The target is a HEPN domain-containing protein from Hyphomicrobiales.

Target sequence: MRPHLEKARQSLRSAGLLLQAADFDGAVNRAYYACYDAARAVLETIAHLDTREVKTHAGLIRLFNLKIVKPGLMPLAIGRLIGREEQLRLFADYGDGVQERAEAELAVVQATDFVTACADLIERDGGGMSP

Starting minibinder sequence: MDEELYEFLLDLLKEFFPGYGRRRAELVARLAVEKVEAHPGEFTNQAVWEIAADAIFEADLALDDPNDPDNTKGEQQREFRRRFKRELRRRARR

Here is the predicted structure of the unmutated complex.
Amino acid sequence: MRPHLEKARQSLRSAGLLLQAADFDGAVNRAYYACYDAARAVLETIAHLDTREVKTHAGLIRLFNLKIVKPGLMPLAIGRLIGREEQLRLFADYGDGVQERAEAELAVVQATDFVTACADLIERDGGGMSP
Amino acid sequence: MDEELYEFLLDLLKEFFPGYGRRRAELVARLAVEKVEAHPGEFTNQAVWEIAADAIFEADLALDDPNDPDNTKGEQQREFRRRFKRELRRRARR
């Protein structure tokens, strides 16, 4: 649980460095993996699932939607972000060359929001206090 | 609703998302058509990606929970979107 959240935060720091270096595909890639690892932390901590059994990224995102977002544990506006981040990660496979600074910056901001919401949810579950 | 586009998308989902059951595929297709009809302007890659992602997200929230964890791989998702974008652009050309 804590290792996945620590990995998510590391990926966000890496995404920031990649933005500064103008590696926009790399930044989007790191932003998605931050979301992925944060979602794993939430699924393991809150839903008590062994995410090692999940074989695909689509499968993990579906479980997150069903176990975390659908029951109302996370606002819809935040919960939808991981699916959009995965789509952006696949971006380079389409060869259009539209991965620009603005798109990469938005992806990193949205990943930061998603990871923050995941961390807050885990903290509330462990601490019992609401902000 | 554009029934021709709906049937195209339903067939495409059956081909590239083989783990979807009938109800899920039908709802995703319906939601995607609604989003296409509401979309202003050109169908960029980003627009097609967001339409597909949002349709899937909303279908997950709306349906009873099937046990299938969705084994669709990135290659299948990429090919679905390539075909989807191509069809939308073909329709725009007339």

All structures and binding outcomes described here are computational predictions, not experimental measurements.

## Round 1: Asp65Trp and Gln77Asn

The predicted effect of Asp65Trp and Gln77Asn on binding is strongly detrimental. In the starting binder, loop residue Asp65 only grazes target Leu66, while Gln77 on helix 4 hydrogen-bonds to target Glu86 and Gln87 and rests against Leu90. The shorter asparagine may fail to reach these partners, or tryptophan may crowd the loop, but the variant cannot be placed reliably on the target. The starting design remains the current lead.

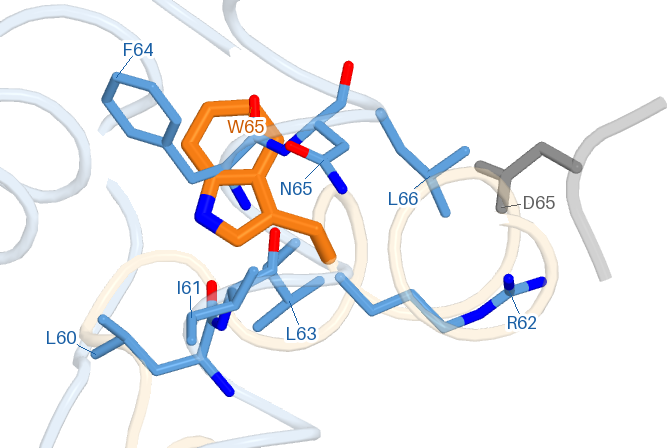
Asp65Trp overlaid on the earlier pose near target Arg62, Asn65 and Leu66, with the old side chain gray, the new one orange and target residues blue. These views use one predicted model apiece and draw its polar contacts as dashes; the discussion ignores those that don't recur across predictions.

## Round 2: Phe57Trp and Leu63Tyr

With Phe57Trp and Leu63Tyr in place, predicted binding falls sharply. Phe57 on binder helix 3 originally lies against target Asn65, Val69, Gly79 and Arg80, and loop residue Leu63 makes a backbone hydrogen bond with target Lys70. An indole may be too large for the phenyl ring's site, although the variant has no dependable bound structure and neither substitution is isolated.

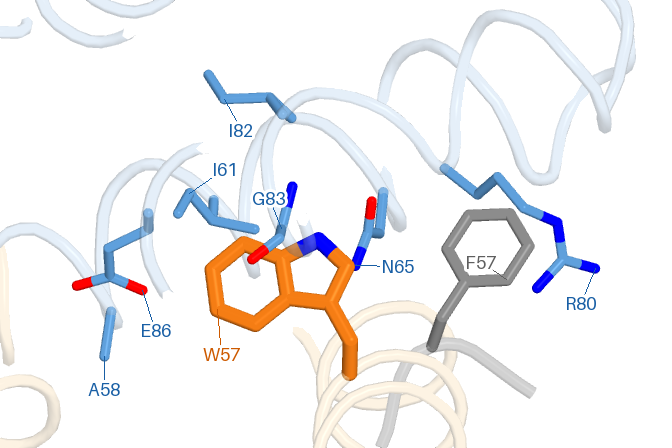
Phe57Trp overlaid on the earlier pose near target Asn65, Arg80 and Gly83.

## Round 3: Ile56Lys and Gly74Asp

The modelled interface with Ile56Lys and Gly74Asp is likely better than that of the current lead. On binder helix 4, Gly74 scarcely reaches target Leu90, whereas Asp74 packs against it and forms a salt bridge with target Arg89, despite the like charge of nearby Glu86. On helix 3, Ile56 has no stable target contact, and Lys56 only brushes target Glu86 and Gln87. Binder Arg81 also gains contacts with target Phe91 and the Gln87 backbone. The salt bridge is a plausible contributor, but the gain belongs to the pair, and both are carried forward.

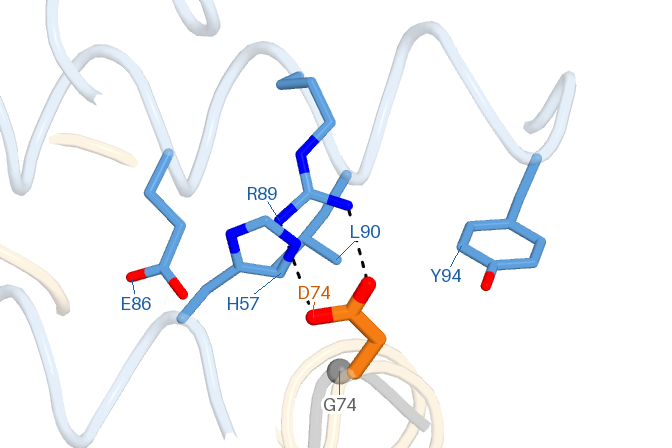
Gly74Asp with target Glu86, Arg89 and Leu90.

## Round 4: Asp60Ser

Asp60Ser is predicted to make the binder looser than the current lead. Asp60 on helix 3 lies against target Arg62 and Asn65, forming a salt bridge with the former and a hydrogen bond with the latter. Serine retains only the hydrogen bond, suggesting that the charge and packing of aspartate matter here.

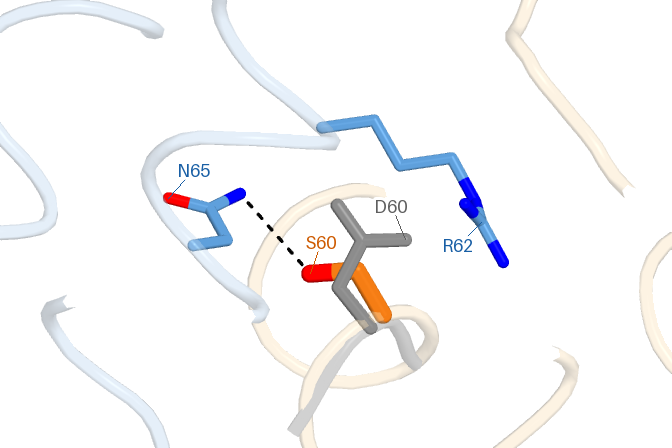
Asp60Ser with target Arg62 and Asn65.

## Round 5: Arg78Ile

If we introduce Arg78Ile, we expect steady binding. Arg78 on helix 4 rests on target Tyr94, and isoleucine keeps this contact while adding target Leu90. Binder Arg81 meanwhile loses its contact with Leu90 and its hydrogen bond to the target Gln87 backbone, so gains and losses may cancel. The substitution is not retained.

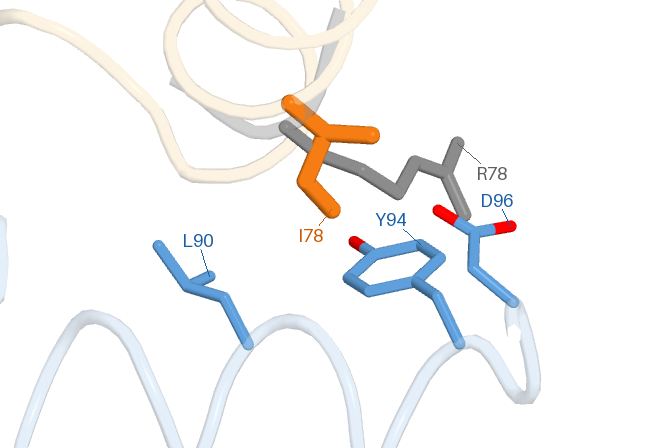
Arg78Ile with target Leu90, Tyr94 and Asp96.

## Round 6: Phe16Asn and Asp60Thr

Introduced into the current lead, Phe16Asn and Asp60Thr produce a loss in predicted binding. Thr60 touches target Asn65 and Leu66 but lacks the aspartate's salt bridge to Arg62 and hydrogen bond to Asn65. Position 16 on helix 1 has no persistent target contact in either form, although a polar residue there could disturb the binder's fold. Either substitution may contribute.

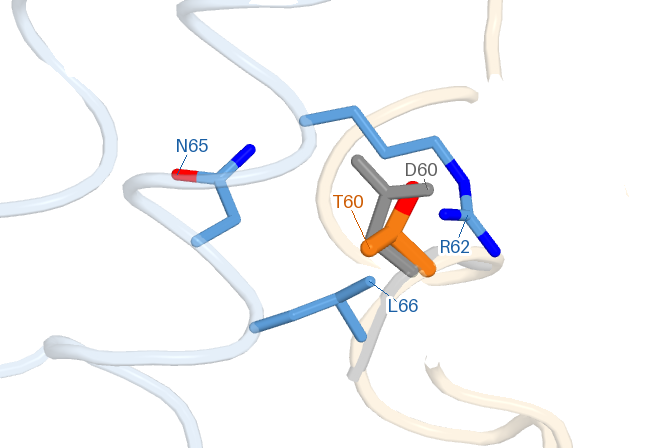
Asp60Thr with target Arg62, Asn65 and Leu66.

## Round 7: Asp65Gln and Arg78Phe

The computed effect of Asp65Gln and Arg78Phe on binding is about neutral. In the current lead, Asp65 holds target Arg62 through a salt bridge and a backbone hydrogen bond, while glutamine makes only glancing contact. Phe78 extends the arginine's packing from target Tyr94 to Phe91 and Gly95. The added nonpolar contact may offset the lost charge pair, and neither substitution is kept.

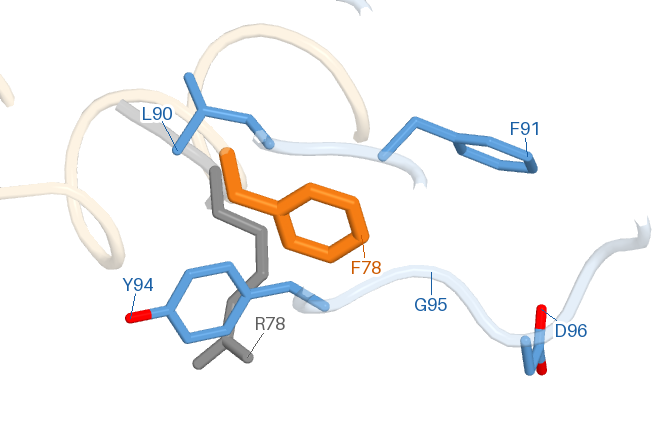
Arg78Phe with target Phe91, Tyr94 and Gly95.

## Round 8: Asp54Gln and Thr72Tyr

With Asp54Gln and Thr72Tyr in place, modelled binding falls steeply. Asp54 on helix 3 forms salt bridges with target Arg80 and Arg84, whereas neutral glutamine offers only a hydrogen bond to Arg80. Binder Glu50 takes over the pairing with Arg84, but binder Ala53 and Asp60 lose contact with target Arg84 and Asn65, respectively. Loop position 72 skims target Thr56 and Ala58 in both forms, making the lost charge the likelier, though unproven, cause.

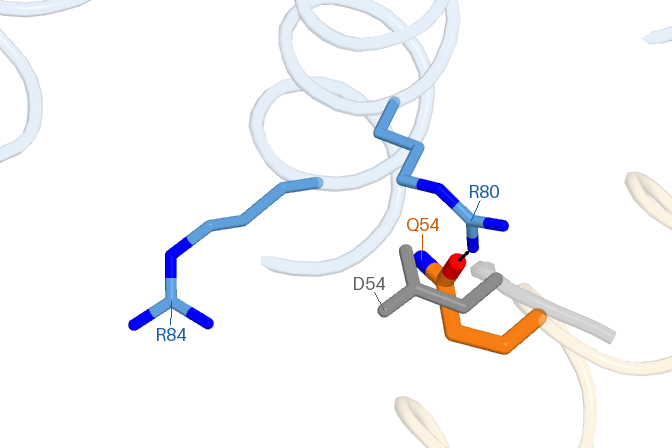
Asp54Gln with target Arg80 and Arg84.

## Round 9: Asp60Thr and Arg81Leu

The predicted interface with Asp60Thr and Arg81Leu is roughly equal to that of the current lead. Thr60 gives up target Arg62 and Asn65 and touches only Leu66. On helix 4, Leu81 keeps the arginine's contact with target Phe91 but not those with Gln87 and Leu90, while binder Arg78 gains a salt bridge to target Asp93 and a hydrogen bond to the Leu90 backbone. Because the earlier variants lacking Asp60 fare worse, Leu81 may be compensating. The pair is not adopted.

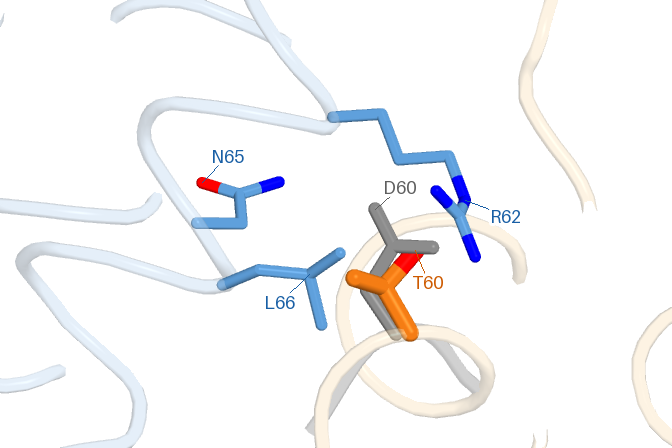
Asp60Thr beside target Arg62, Asn65 and Leu66.

## Round 10: Phe57Ser

Phe57Ser is expected to give a looser binder than the current lead. The phenyl ring spans target Asn65, Val69, Leu76, Gly79 and Arg80, whereas serine hardly reaches even Asn65. A small polar side chain probably leaves this partly hydrophobic patch uncovered.

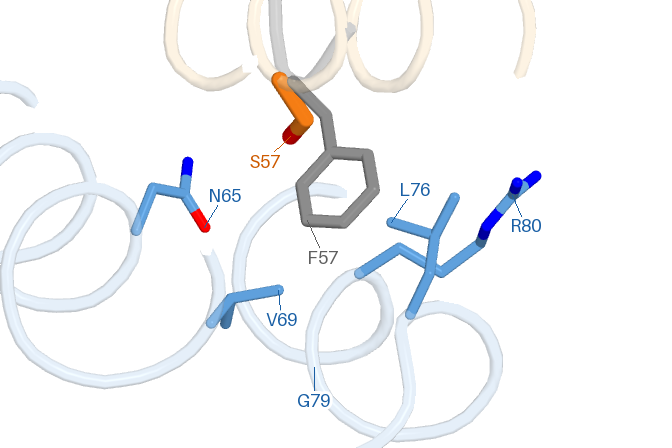
Phe57Ser with target Asn65, Val69, Leu76, Gly79 and Arg80.

## Round 11: Asp64Asn

If we introduce Asp64Asn, predicted binding holds steady. This loop residue makes only marginal contact with target Lys70 as either the acid or the amide, so its charge appears to contribute little. The current lead keeps Asp64.

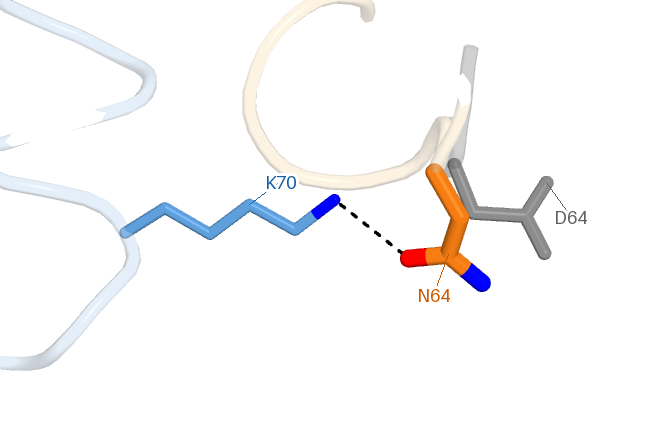
Asp64Asn with target Lys70.

## Round 12: Trp49Ala

Introduced into the current lead, Trp49Ala produces a gain in predicted binding. Trp49 on helix 3 contacts target Gln87, Leu88, Phe91 and Glu103. Alanine keeps all but Glu103, and binder Val48 and Lys85 now also meet Phe91. Removing the bulky indole may let the binder's helices settle closer around this target ring. Ala49 is carried forward.

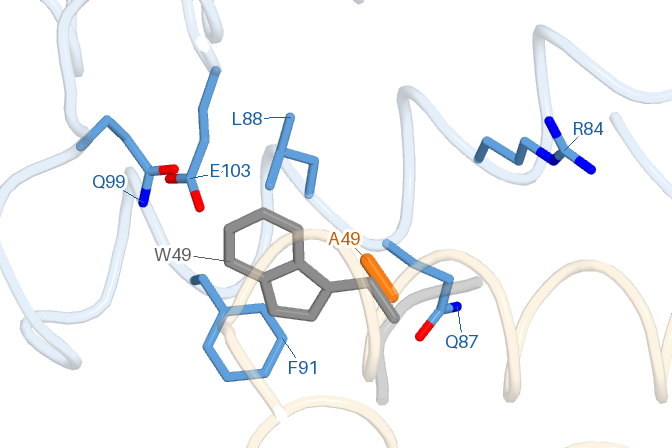
Trp49Ala with target Gln87, Leu88, Phe91 and Glu103.

## Round 13: Asp70Pro and Asp74Asn

The modelled effect of Asp70Pro and Asp74Asn on binding is severely detrimental. Loop residue Asp70 makes backbone hydrogen bonds with target Thr56 and Gly59 and lies against Ala58 and Arg62. Proline, which restricts the backbone and has no amide hydrogen, holds none of these contacts, and binder Asp68 loses its hydrogen bond to Arg62. Asn74 still touches target Leu90 but forfeits the salt bridge to Arg89. Both losses plausibly matter, in unknown proportion.

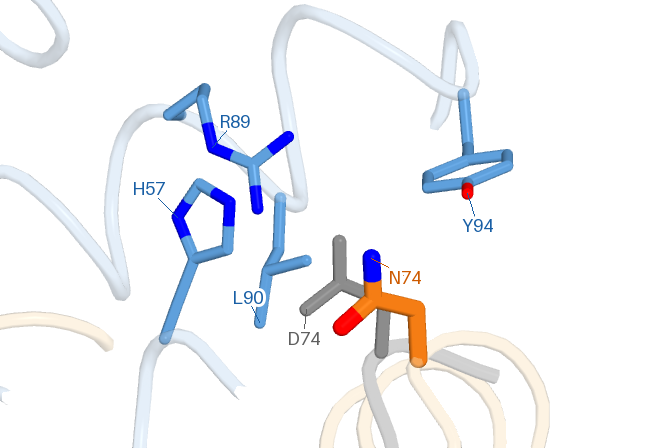
Asp74Asn with target Arg89 and Leu90.

## Round 14: Asp54Glu

With Asp54Glu in place, computed binding stays level. The longer acid keeps the salt bridge to target Arg80 but cedes target Arg84 to binder Glu50, and binder Glu58 loses its own bridge to Arg80. Together with round 8, this suggests that negative charge at position 54 matters more than side-chain length. Asp54 is retained.

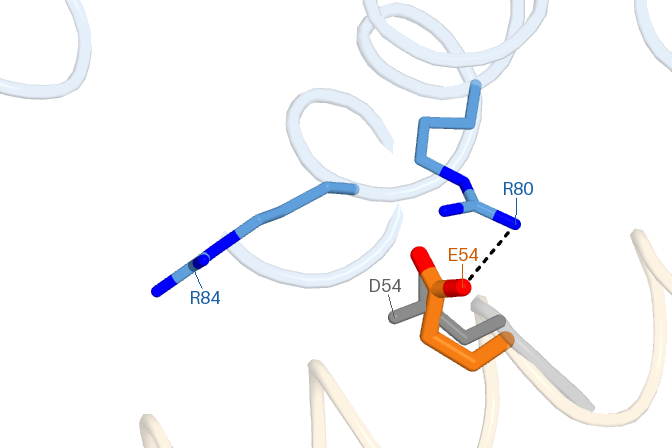
Asp54Glu with target Arg80 and Arg84.

## Round 15: Val48Leu and Ala53Thr

The predicted interface with Val48Leu and Ala53Thr, both on helix 3, is likely worse than that of the current lead. Leu48 loses the valine's contact with target Phe91, and binder Ala49 and Lys85 also disengage from that ring. Thr53 touches target Gly83, Arg84 and Gln87, just as alanine does. Extra bulk at either position may disturb the close fit of the helix.

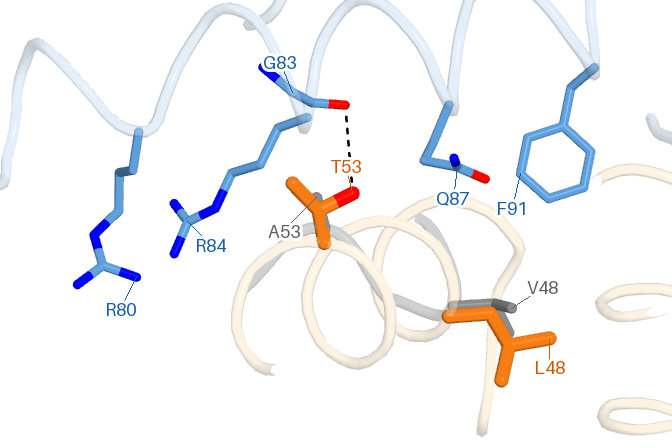
Ala53Thr and Val48Leu with target Gly83, Arg84, Gln87 and Phe91.

## Round 16: Asp60Pro and Arg82Leu

Asp60Pro and Arg82Leu are predicted to make the binder far looser than the current lead. Pro60 loses the salt bridge to target Arg62 and the hydrogen bond to Asn65, and may also distort helix 3. On helix 4, Leu82 places a nonpolar group against target Asp96, which arginine only grazes. Proline is the more plausible cause, but its effect is not isolated.

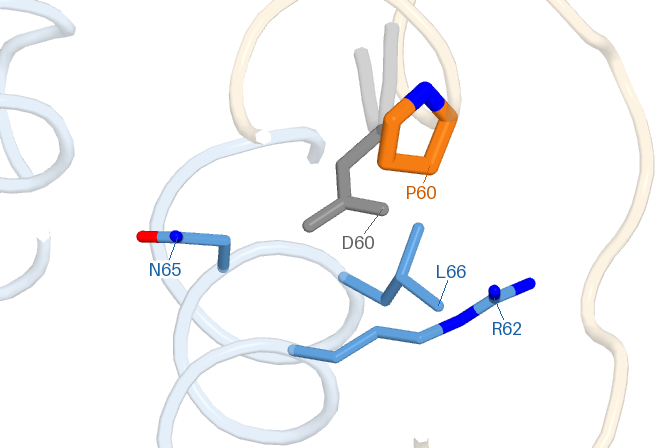
Asp60Pro with target Arg62, Asn65 and Leu66.

## Round 17: Asn45Thr

If we introduce Asn45Thr, we expect essentially unchanged binding. Both side chains rest against target Phe91 from helix 3, so one small, neutral polar residue appears to serve as well as the other. The substitution is not kept.

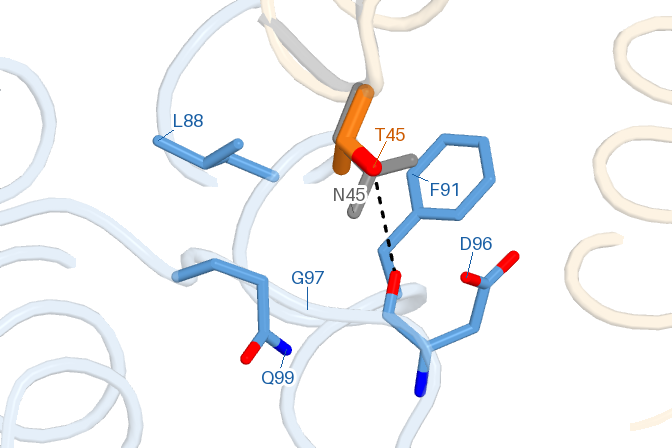
Asn45Thr with target Phe91 and Gln99.

## Round 18: Asn45Asp and Arg81Leu

Introduced into the current lead, Asn45Asp and Arg81Leu produce a gain in computed binding. Asp45 preserves the contact with target Phe91 and adds a hydrogen bond to target Gln99. Leu81 gives up the arginine's hydrogen bond to target Gln87, still packs against Gln87 and Phe91, and adds Leu90. A hydrophobic side chain plausibly suits this patch, consistent with round 9, although neither substitution is tested alone. Both are carried forward.

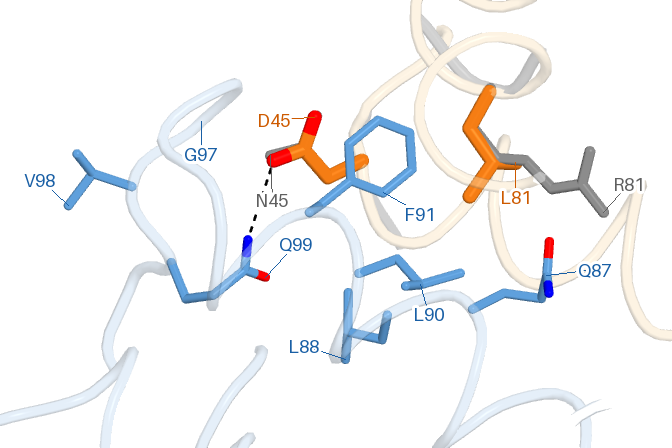
Asn45Asp and Arg81Leu with target Gln87, Leu90, Phe91 and Gln99.

## Final design and target preferences

The best design overall is that of round 18, which carries Asn45Asp, Trp49Ala, Ile56Lys, Gly74Asp and Arg81Leu and is predicted to bind far better than the start.

Final sequence: MDEELYEFLLDLLKEFFPGYGRRRAELVARLAVEKVEAHPGEFTDQAVAEIAADAKFEADLALDDPNDPDNTKDEQQREFLRRFKRELRRRARR

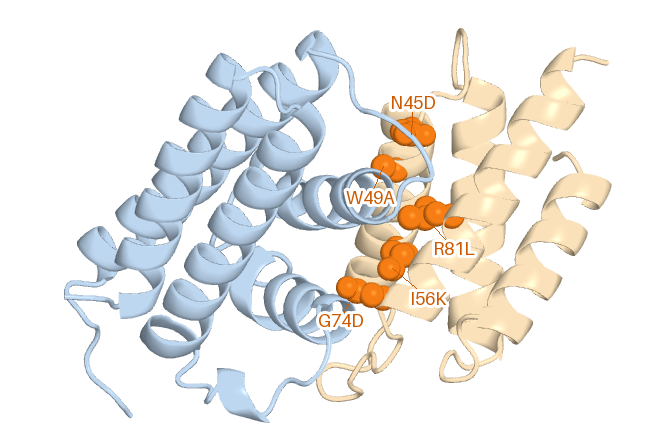
The final complex, with the target pale blue, the binder pale orange and side chains that differ from the start as orange spheres.

The predictions favor acidic binder residues opposite the target's arginines: aspartate or glutamate at position 54 for Arg80, Asp60 for Arg62 and probably Asp74 for Arg89. They also favor binder Phe57 over the target patch around Val69 and Leu76. Near target Phe91, a close fit appears more useful than bulk, with alanine preferred to tryptophan at binder position 49.

Paired substitutions lend less direct support to Asp45, compact Val48 and Ala53, and hydrophobic Leu81 on the binder, and to preserving the hydrogen bonds of Gln77 and the Asp70 loop. Binder positions 64 and 78 appear tolerant of the changes tried. The predictions generally disfavor neutralizing the acids at positions 54, 60 and 74, shrinking or possibly enlarging Phe57, adding bulk where helix 3 lies close to the target, and placing proline at position 60 or 70.